# Fitting a minibinder to a Bacillota TIM barrel protein

This site mixes nonpolar side chains with charged helices and polar strand backbone. A binder must cover the greasy parts while compensating any polar group it strips of water. The target is a xylose isomerase-like TIM barrel domain-containing protein from Bacillota, and the binder has 64 residues.

Target sequence: MLARDIRLAHRLGFTVMRTKMPVITDDLAPVKNWREIIKMALPLAEKLGIKMCPEIHTPTNLKGQMVADFVDFIKETGTKNFGLNIDFSVFRTEFGENEYKDPHYTANVPEDLIPLLPYIYCCHAKFIHMSDDFEETTIPYKEIIQVLKDHNWDGYLLSEYEGADKYDPGYEVGQTLRKQHIMLKNYIGD

Starting binder: KIKIAIFFKDKNGDLLIAVPASDDDPKVVFNVEDDAGDFDASDEEKKKAKKLLKKAEEFLKEEE

Every structure and binding outcome here is computed, not measured. Mutations are always in the binder, and each mutant is built on and compared with the baseline, the best design so far.

## 1. E45L and E63L

Both glutamates lie in the binder's helix, but their contacts are unknown because the starting design cannot be placed reliably. Were the binder to take on both leucines, the result would be a large improvement in predicted binding. L45 rests against target L8, and L63 against target R178 and H181. Leucine is probably easier to bury here than a carboxylate. This mutant becomes the baseline.

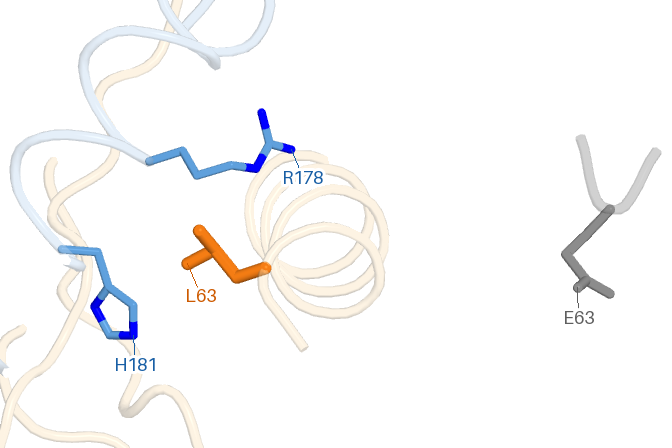
E63L beside target R178 and H181, with the old binder overlaid on the new pose (old side chain gray, new orange, target blue). Each close-up shows one of several predicted models, with close polar atoms joined by dashes; the description keeps to bonds found in a majority of the models.

## 2. N31S and K46L

N31, on the third strand, touches target R18; helical K46 touches target L8 and sits near positively charged R11. Swap in N31S and K46L and the design ends up a stronger predicted binder. S31 hydrogen-bonds to target R18, L46 meets target R11 and L12, and binder V28 gains backbone bonds to target T15. Both the added bonds and relief of charge repulsion may help. Both mutations are kept.

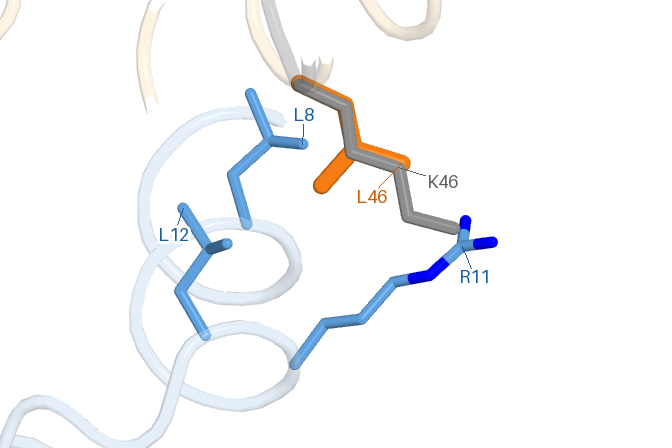
K46L with target L8, R11 and L12.

## 3. I6L and F59V

First-strand I6 grazes target S159, L177 and H181, while helical F59 covers target G174 and L177. Carrying both mutations, the binder is expected to attach with about equal firmness. L6 settles against target L177, which V59 hardly reaches, so a small gain may offset a small loss. The baseline stays.

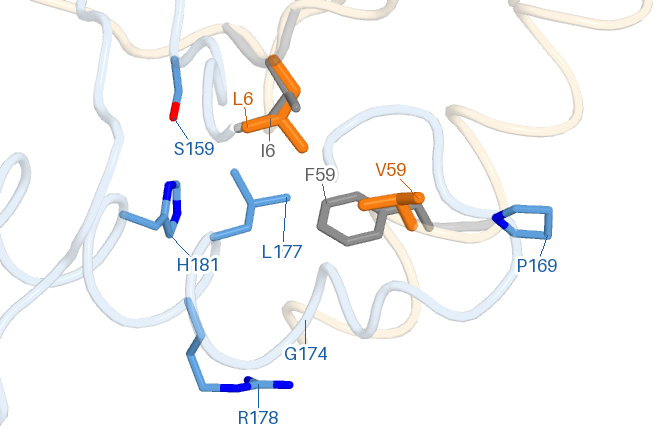
I6L and F59V near target G174, L177 and H181.

## 4. A21K and A49N

Loop residue A21 skims target H181, and helical A49 touches target L12. The computed verdict on this pair is destabilizing for binding. K21 lands near target K185, suggesting repulsion, while N49 puts a polar amide against target L12. Either could be responsible, and neither is kept.

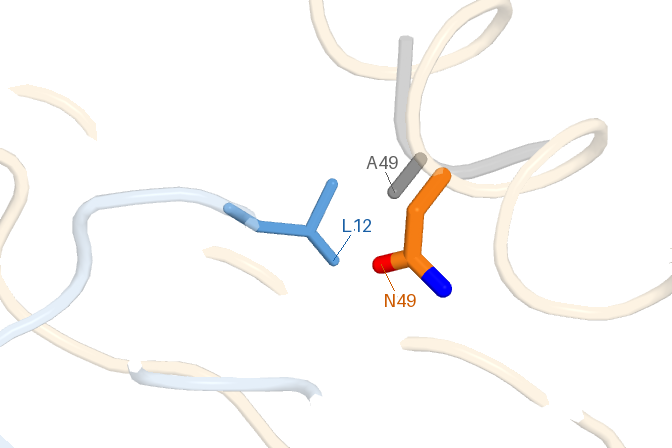
A49N beside target L12.

## 5. K27Y and F30H

Loop residue K27 hydrogen-bonds to the backbone of target L12 and T15. Third-strand F30 nestles among target L8, A9, L12 and F14, pairing its backbone with target V16 and R18. The takeaway for these mutations: predicted binding deteriorates sharply. H30 bonds to target H124 but loses both the nonpolar cluster and the pairing, plausibly the main cost. Y27 loses the bond to target L12. Both are dropped.

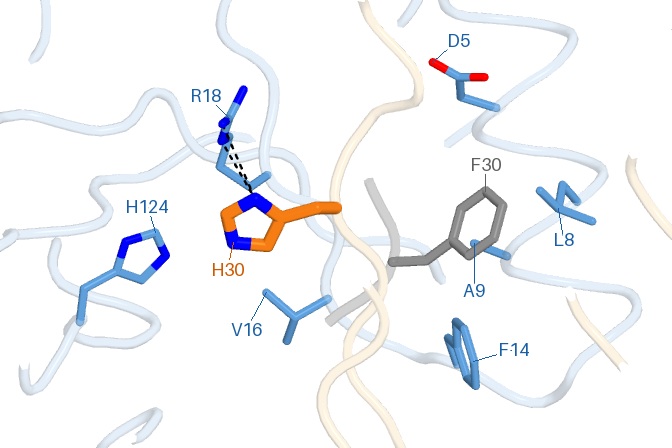
F30H among target L8, A9, F14, R18 and H124.

## 6. I17N and V32T

Second-strand I17 contacts target F14, and third-strand V32 contacts target D5. Were the binder to adopt both mutations, the result would be a large loss of predicted binding. The new residues keep those partners, but backbone bonds to target T15 disappear nearby. Burying asparagine against an aromatic ring may be costly, though its effect is not isolated. The baseline stands.

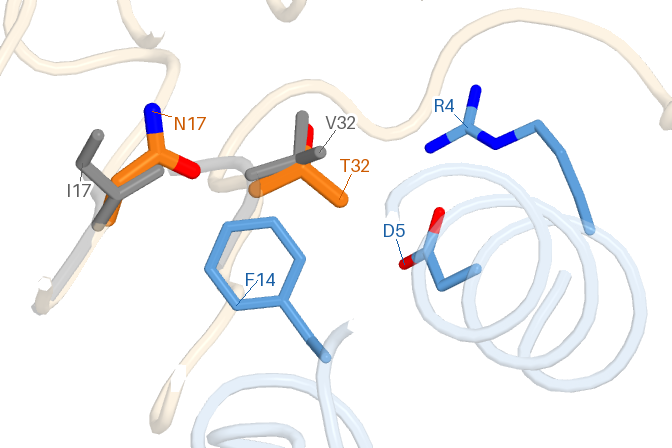
V32T and I17N with target R4, D5 and F14.

## 7. K1S and S42E

K1 makes backbone bonds to target W153, D154 and G155; helical S42 only brushes target R4 and L8. Swap in this pair and the modelled binder ends up stronger. E42 lies against target R4, R7 and L8 and forms salt bridges with target R7 and R11, while S1 loses the bond to target W153. Charge complementarity is the likelier explanation. Both mutations carry forward.

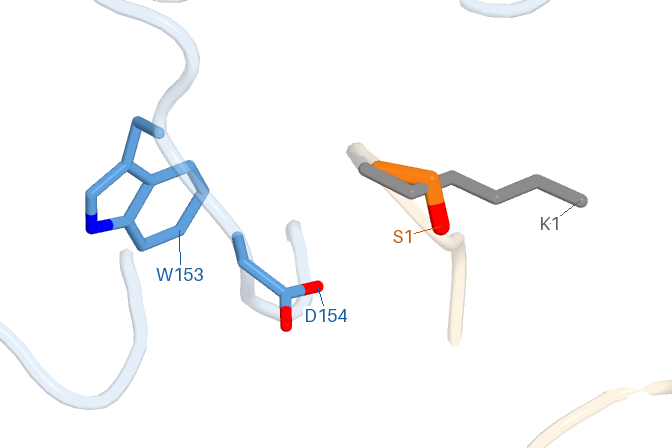
K1S beside target W153 and D154.

## 8. F7K and K27E

First-strand F7 lies against target H124, L158 and E160, and K27 bonds to the backbone of target L12. Carrying these mutations, the binder is predicted to attach less firmly. K7 adds hydrogen bonds to target H124 and Y161, but E27 loses the target L12 bond, and binder K9 loses salt bridges to target E160 and E162. The added lysine may disturb that charge network. Neither mutation is retained.

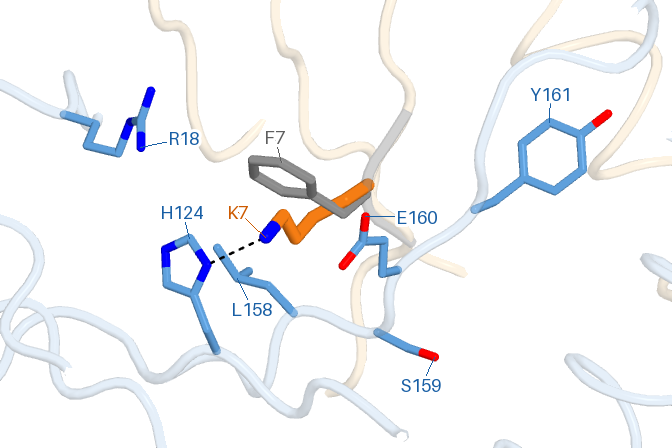
F7K with target H124, L158, E160 and Y161.

## 9. L45H and E64L

L45 touches target R4 and L8, while terminal E64 has no lasting partner. For this variant, the predicted verdict is destabilizing for binding. H45 keeps both contacts and hydrogen-bonds to target R4, and L64 grazes target R178. Histidine may be a poorer cover for target L8, though hydrogen bonds from binder K27 and V28 also vanish. The baseline is unchanged.

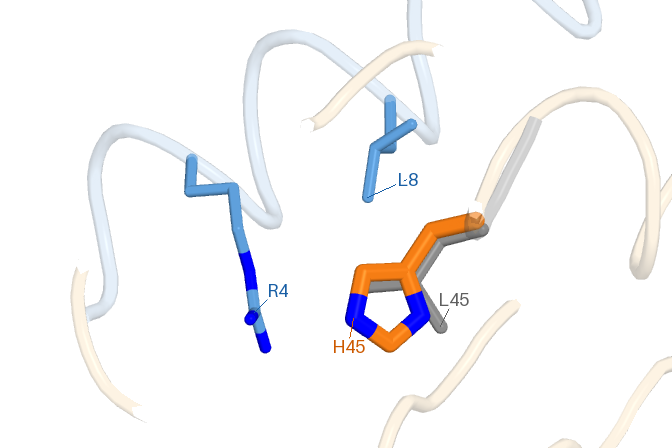
L45H against target R4 and L8.

## 10. F7R, K27R, F30Y and A49Q

F7 contacts target H124, L158 and E160, while K27, F30 and A49 surround target L12. Here the takeaway is that modelled binding deteriorates greatly. R7 forms a salt bridge with target E160 but approaches positive target R18, and R27 loses its pairing with target T15. Y30 and Q49 keep their contacts while bringing polar groups to a nonpolar patch. Repulsion and desolvation could both contribute. All four are discarded.

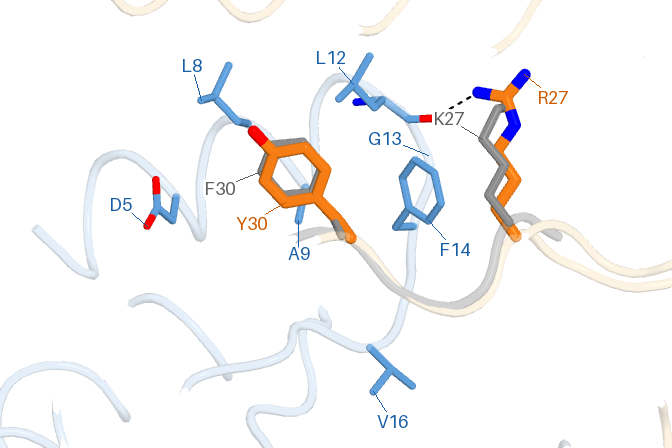
F30Y and K27R near target L8, A9, L12, G13 and F14.

## 11. I4L, I6V, S31A and E64R

First-strand I4 touches target H181, L184, K185 and I188. I6 meets target L177, S31 bonds to target R18, and E64 has no steady contact. Were the binder to take on all four mutations, predicted binding would hardly change. L4 trades target I188 for L157, V6 keeps its partner, A31 loses its hydrogen bond, and R64 stays free. Similar nonpolar side chains seem tolerated, and the serine bond looks dispensable. The baseline stays.

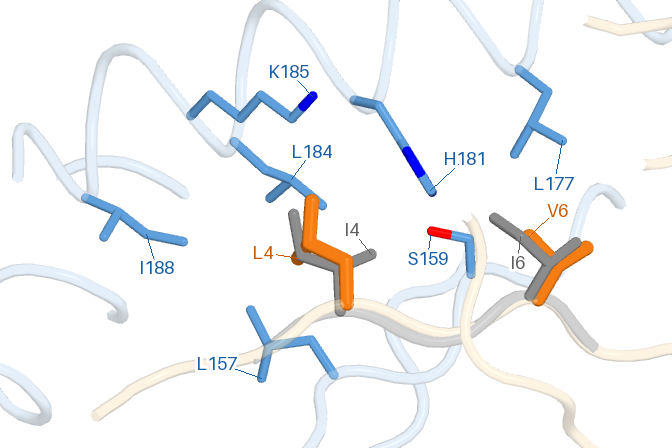
I4L and I6V among target L157, L177, H181, L184 and I188.

## 12. K3L, I6L, F39L and L53I

K3 pairs with target G155 and L157, I6 touches target L177, loop residue F39 skims target R4, and helical L53 meets target F14. Swap in these four and the mutant is predicted to bind much like the baseline. L3 keeps the pairing, presumably because it uses only backbone atoms. L6 loosens, L39 loses contact, and I53 adds target L12. None is adopted.

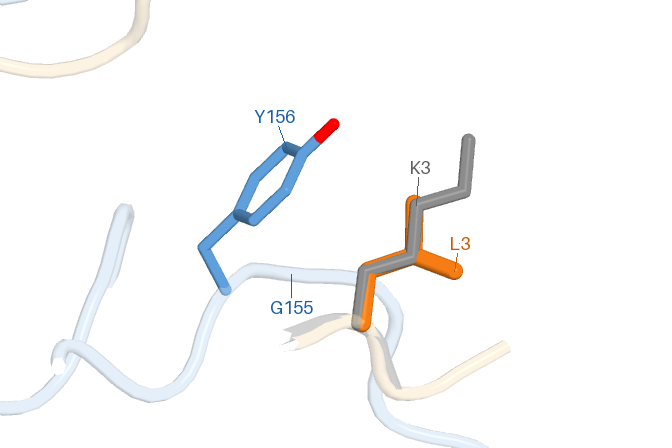
K3L beside target G155 and Y156.

## 13. K27N and L46F

K27 runs along target L12 through T15, and L46 covers target L8 and L12. Carrying this pair, the binder is expected to hold on about as firmly. N27 preserves both hydrogen bonds, and F46 adds contact with target R11. Neither positive charge at 27 nor extra bulk at 46 appears important. The baseline remains.

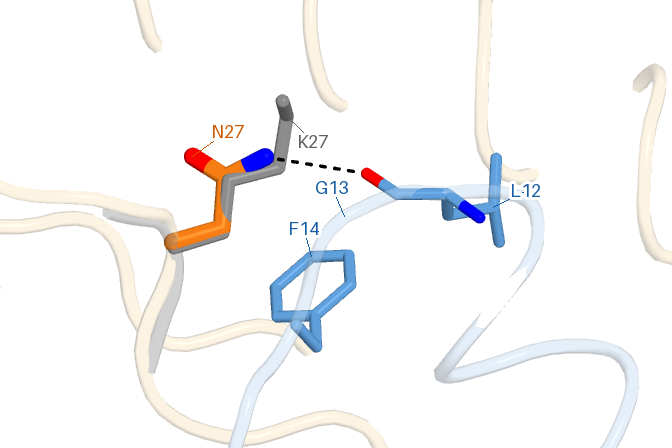
K27N with target L12, G13 and F14.

## 14. V28D and A49G

Third-strand V28 pairs with target T15 and V16 and touches target Y156; A49 rests on target L12. The computed verdict for this change is destabilizing. D28 loses the bonds to target T15, and G49 scarcely reaches target L12. A partly buried carboxylate or a helix-loosening glycine could explain the loss. Both are set aside.

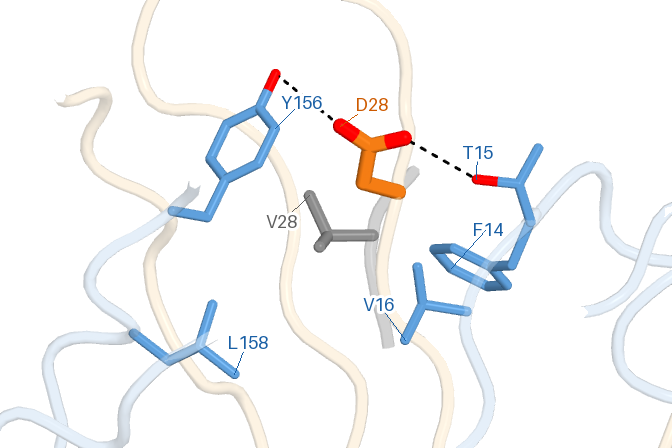
V28D near target T15, V16 and Y156.

## 15. I4G, A18G, F39Y and L45H

I4 sits against the target helix spanning H181 to I188, and second-strand A18 touches target L158. F39 brushes target R4, and L45 covers target R4 and L8. The takeaway for this set: predicted binding deteriorates. Both glycines make only glancing contacts, Y39 has no steady partner, and H45 loses target R4. Reduced packing and more flexible strands are plausible causes. The baseline stands.

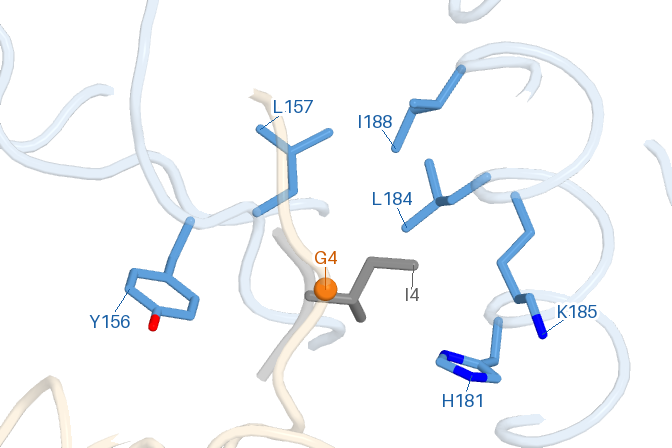
I4G with target H181, L184, K185 and I188.

## 16. F7Y, V29E, D43E and E44K

F7 touches target H124, L158 and E160, and third-strand V29 touches target V16 and L158. In the helix, D43 forms a salt bridge with target R11, and E44 has no steady partner. Were the binder to take on these four, predicted binding would improve. E29 keeps valine's contacts, reaches target R18, and hydrogen-bonds to target N85 and H124. Y7 loses target L158, E43 keeps the bridge, and K44 remains free. Glutamate's reach into a polar pocket is a likely but unisolated cause. All four enter the baseline.

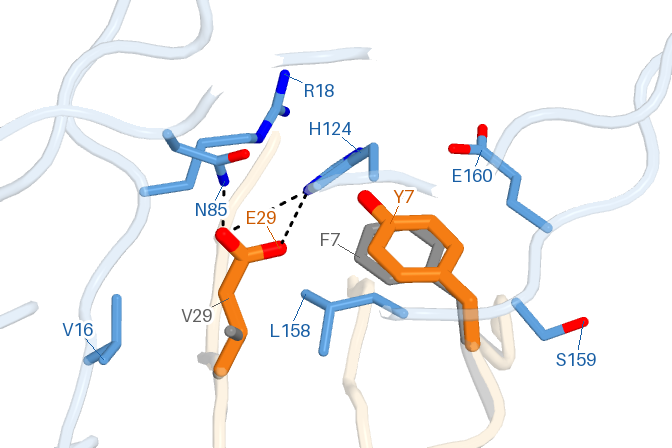
V29E and F7Y among target R18, N85, H124, L158 and E160.

## 17. A5Y, E29Q, D34Y and L45Q

A5 pairs with target L157 and S159, and E29 bonds to target N85 and H124. Loop residue D34 bridges to target R4, and L45 covers target R4 and L8. Swap in all four and the predicted binder ends up far weaker. Y5 adds packing on target Y156 and L158, and Y34 trades its salt bridge for contacts including target M1 and D5. Q29 loses both hydrogen bonds, and Q45 only skims target L8. The losses apparently outweigh the new contacts, and nothing carries forward.

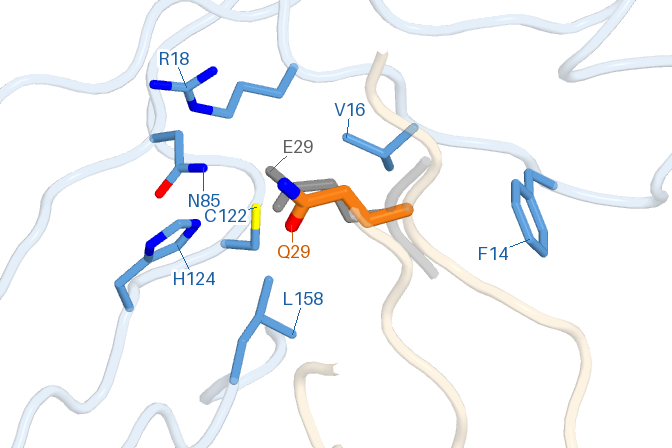
E29Q with target R18, N85, H124 and L158.

## 18. I6V and V19L

I6 touches target L177, and second-strand V19 has no steady contact. Carrying both mutations, the binder is predicted to attach with roughly equal firmness. V6 eases away from target L177 while L19 reaches target F14, perhaps an even trade. Backbone bonds to target T15 also disappear, so their loss alone probably does not explain the earlier setbacks. The baseline stays.

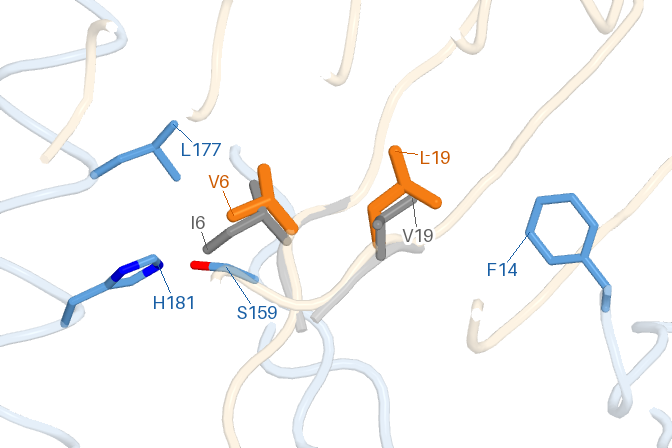
I6V and V19L near target F14, S159, L177 and H181.

## Final design and target preferences

The best design is mutant 16, which carries K1S, F7Y, V29E, N31S, S42E, D43E, E44K, E45L, K46L and E63L. It has a confidently modelled interface and far better predicted binding than the start.

Final binder: SIKIAIYFKDKNGDLLIAVPASDDDPKVEFSVEDDAGDFDAEEKLLKKAKKLLKKAEEFLKELE

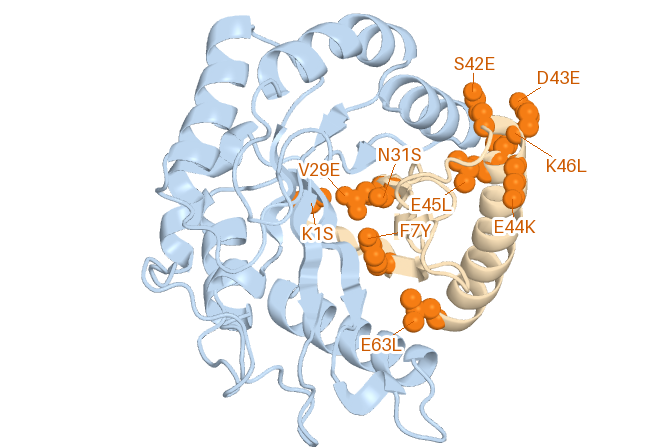
The final complex, with the target pale blue, the binder pale orange and side chains that differ from the start as orange spheres.

The predictions favor a binder that pairs with two target strands: binder positions 1, 3, 5 and 7 along target G155 to S159, and positions 27, 28 and 30 along target T15 to R18. Around this scaffold they favor nonpolar cover for target L8, L12 and F14, supplied by binder I17, F30, L45, A49 and a leucine or phenylalanine at 46. Binder L63 and an isoleucine or leucine at 4 suit the target helix bearing H181.

Acidic side chains are favored where they find partners: binder E42 and E43 at target R7 and R11, and binder E29 at target N85 and H124. Positions 3, 6 and 59 appear tolerant of the substitutions tried.

The predictions disfavor polar replacements at binder 17, 28, 30, 45 and 49, positive charge at 7 or 21, and glycine at packing positions. Because every mutant combines mutations, each single-position preference remains an inference.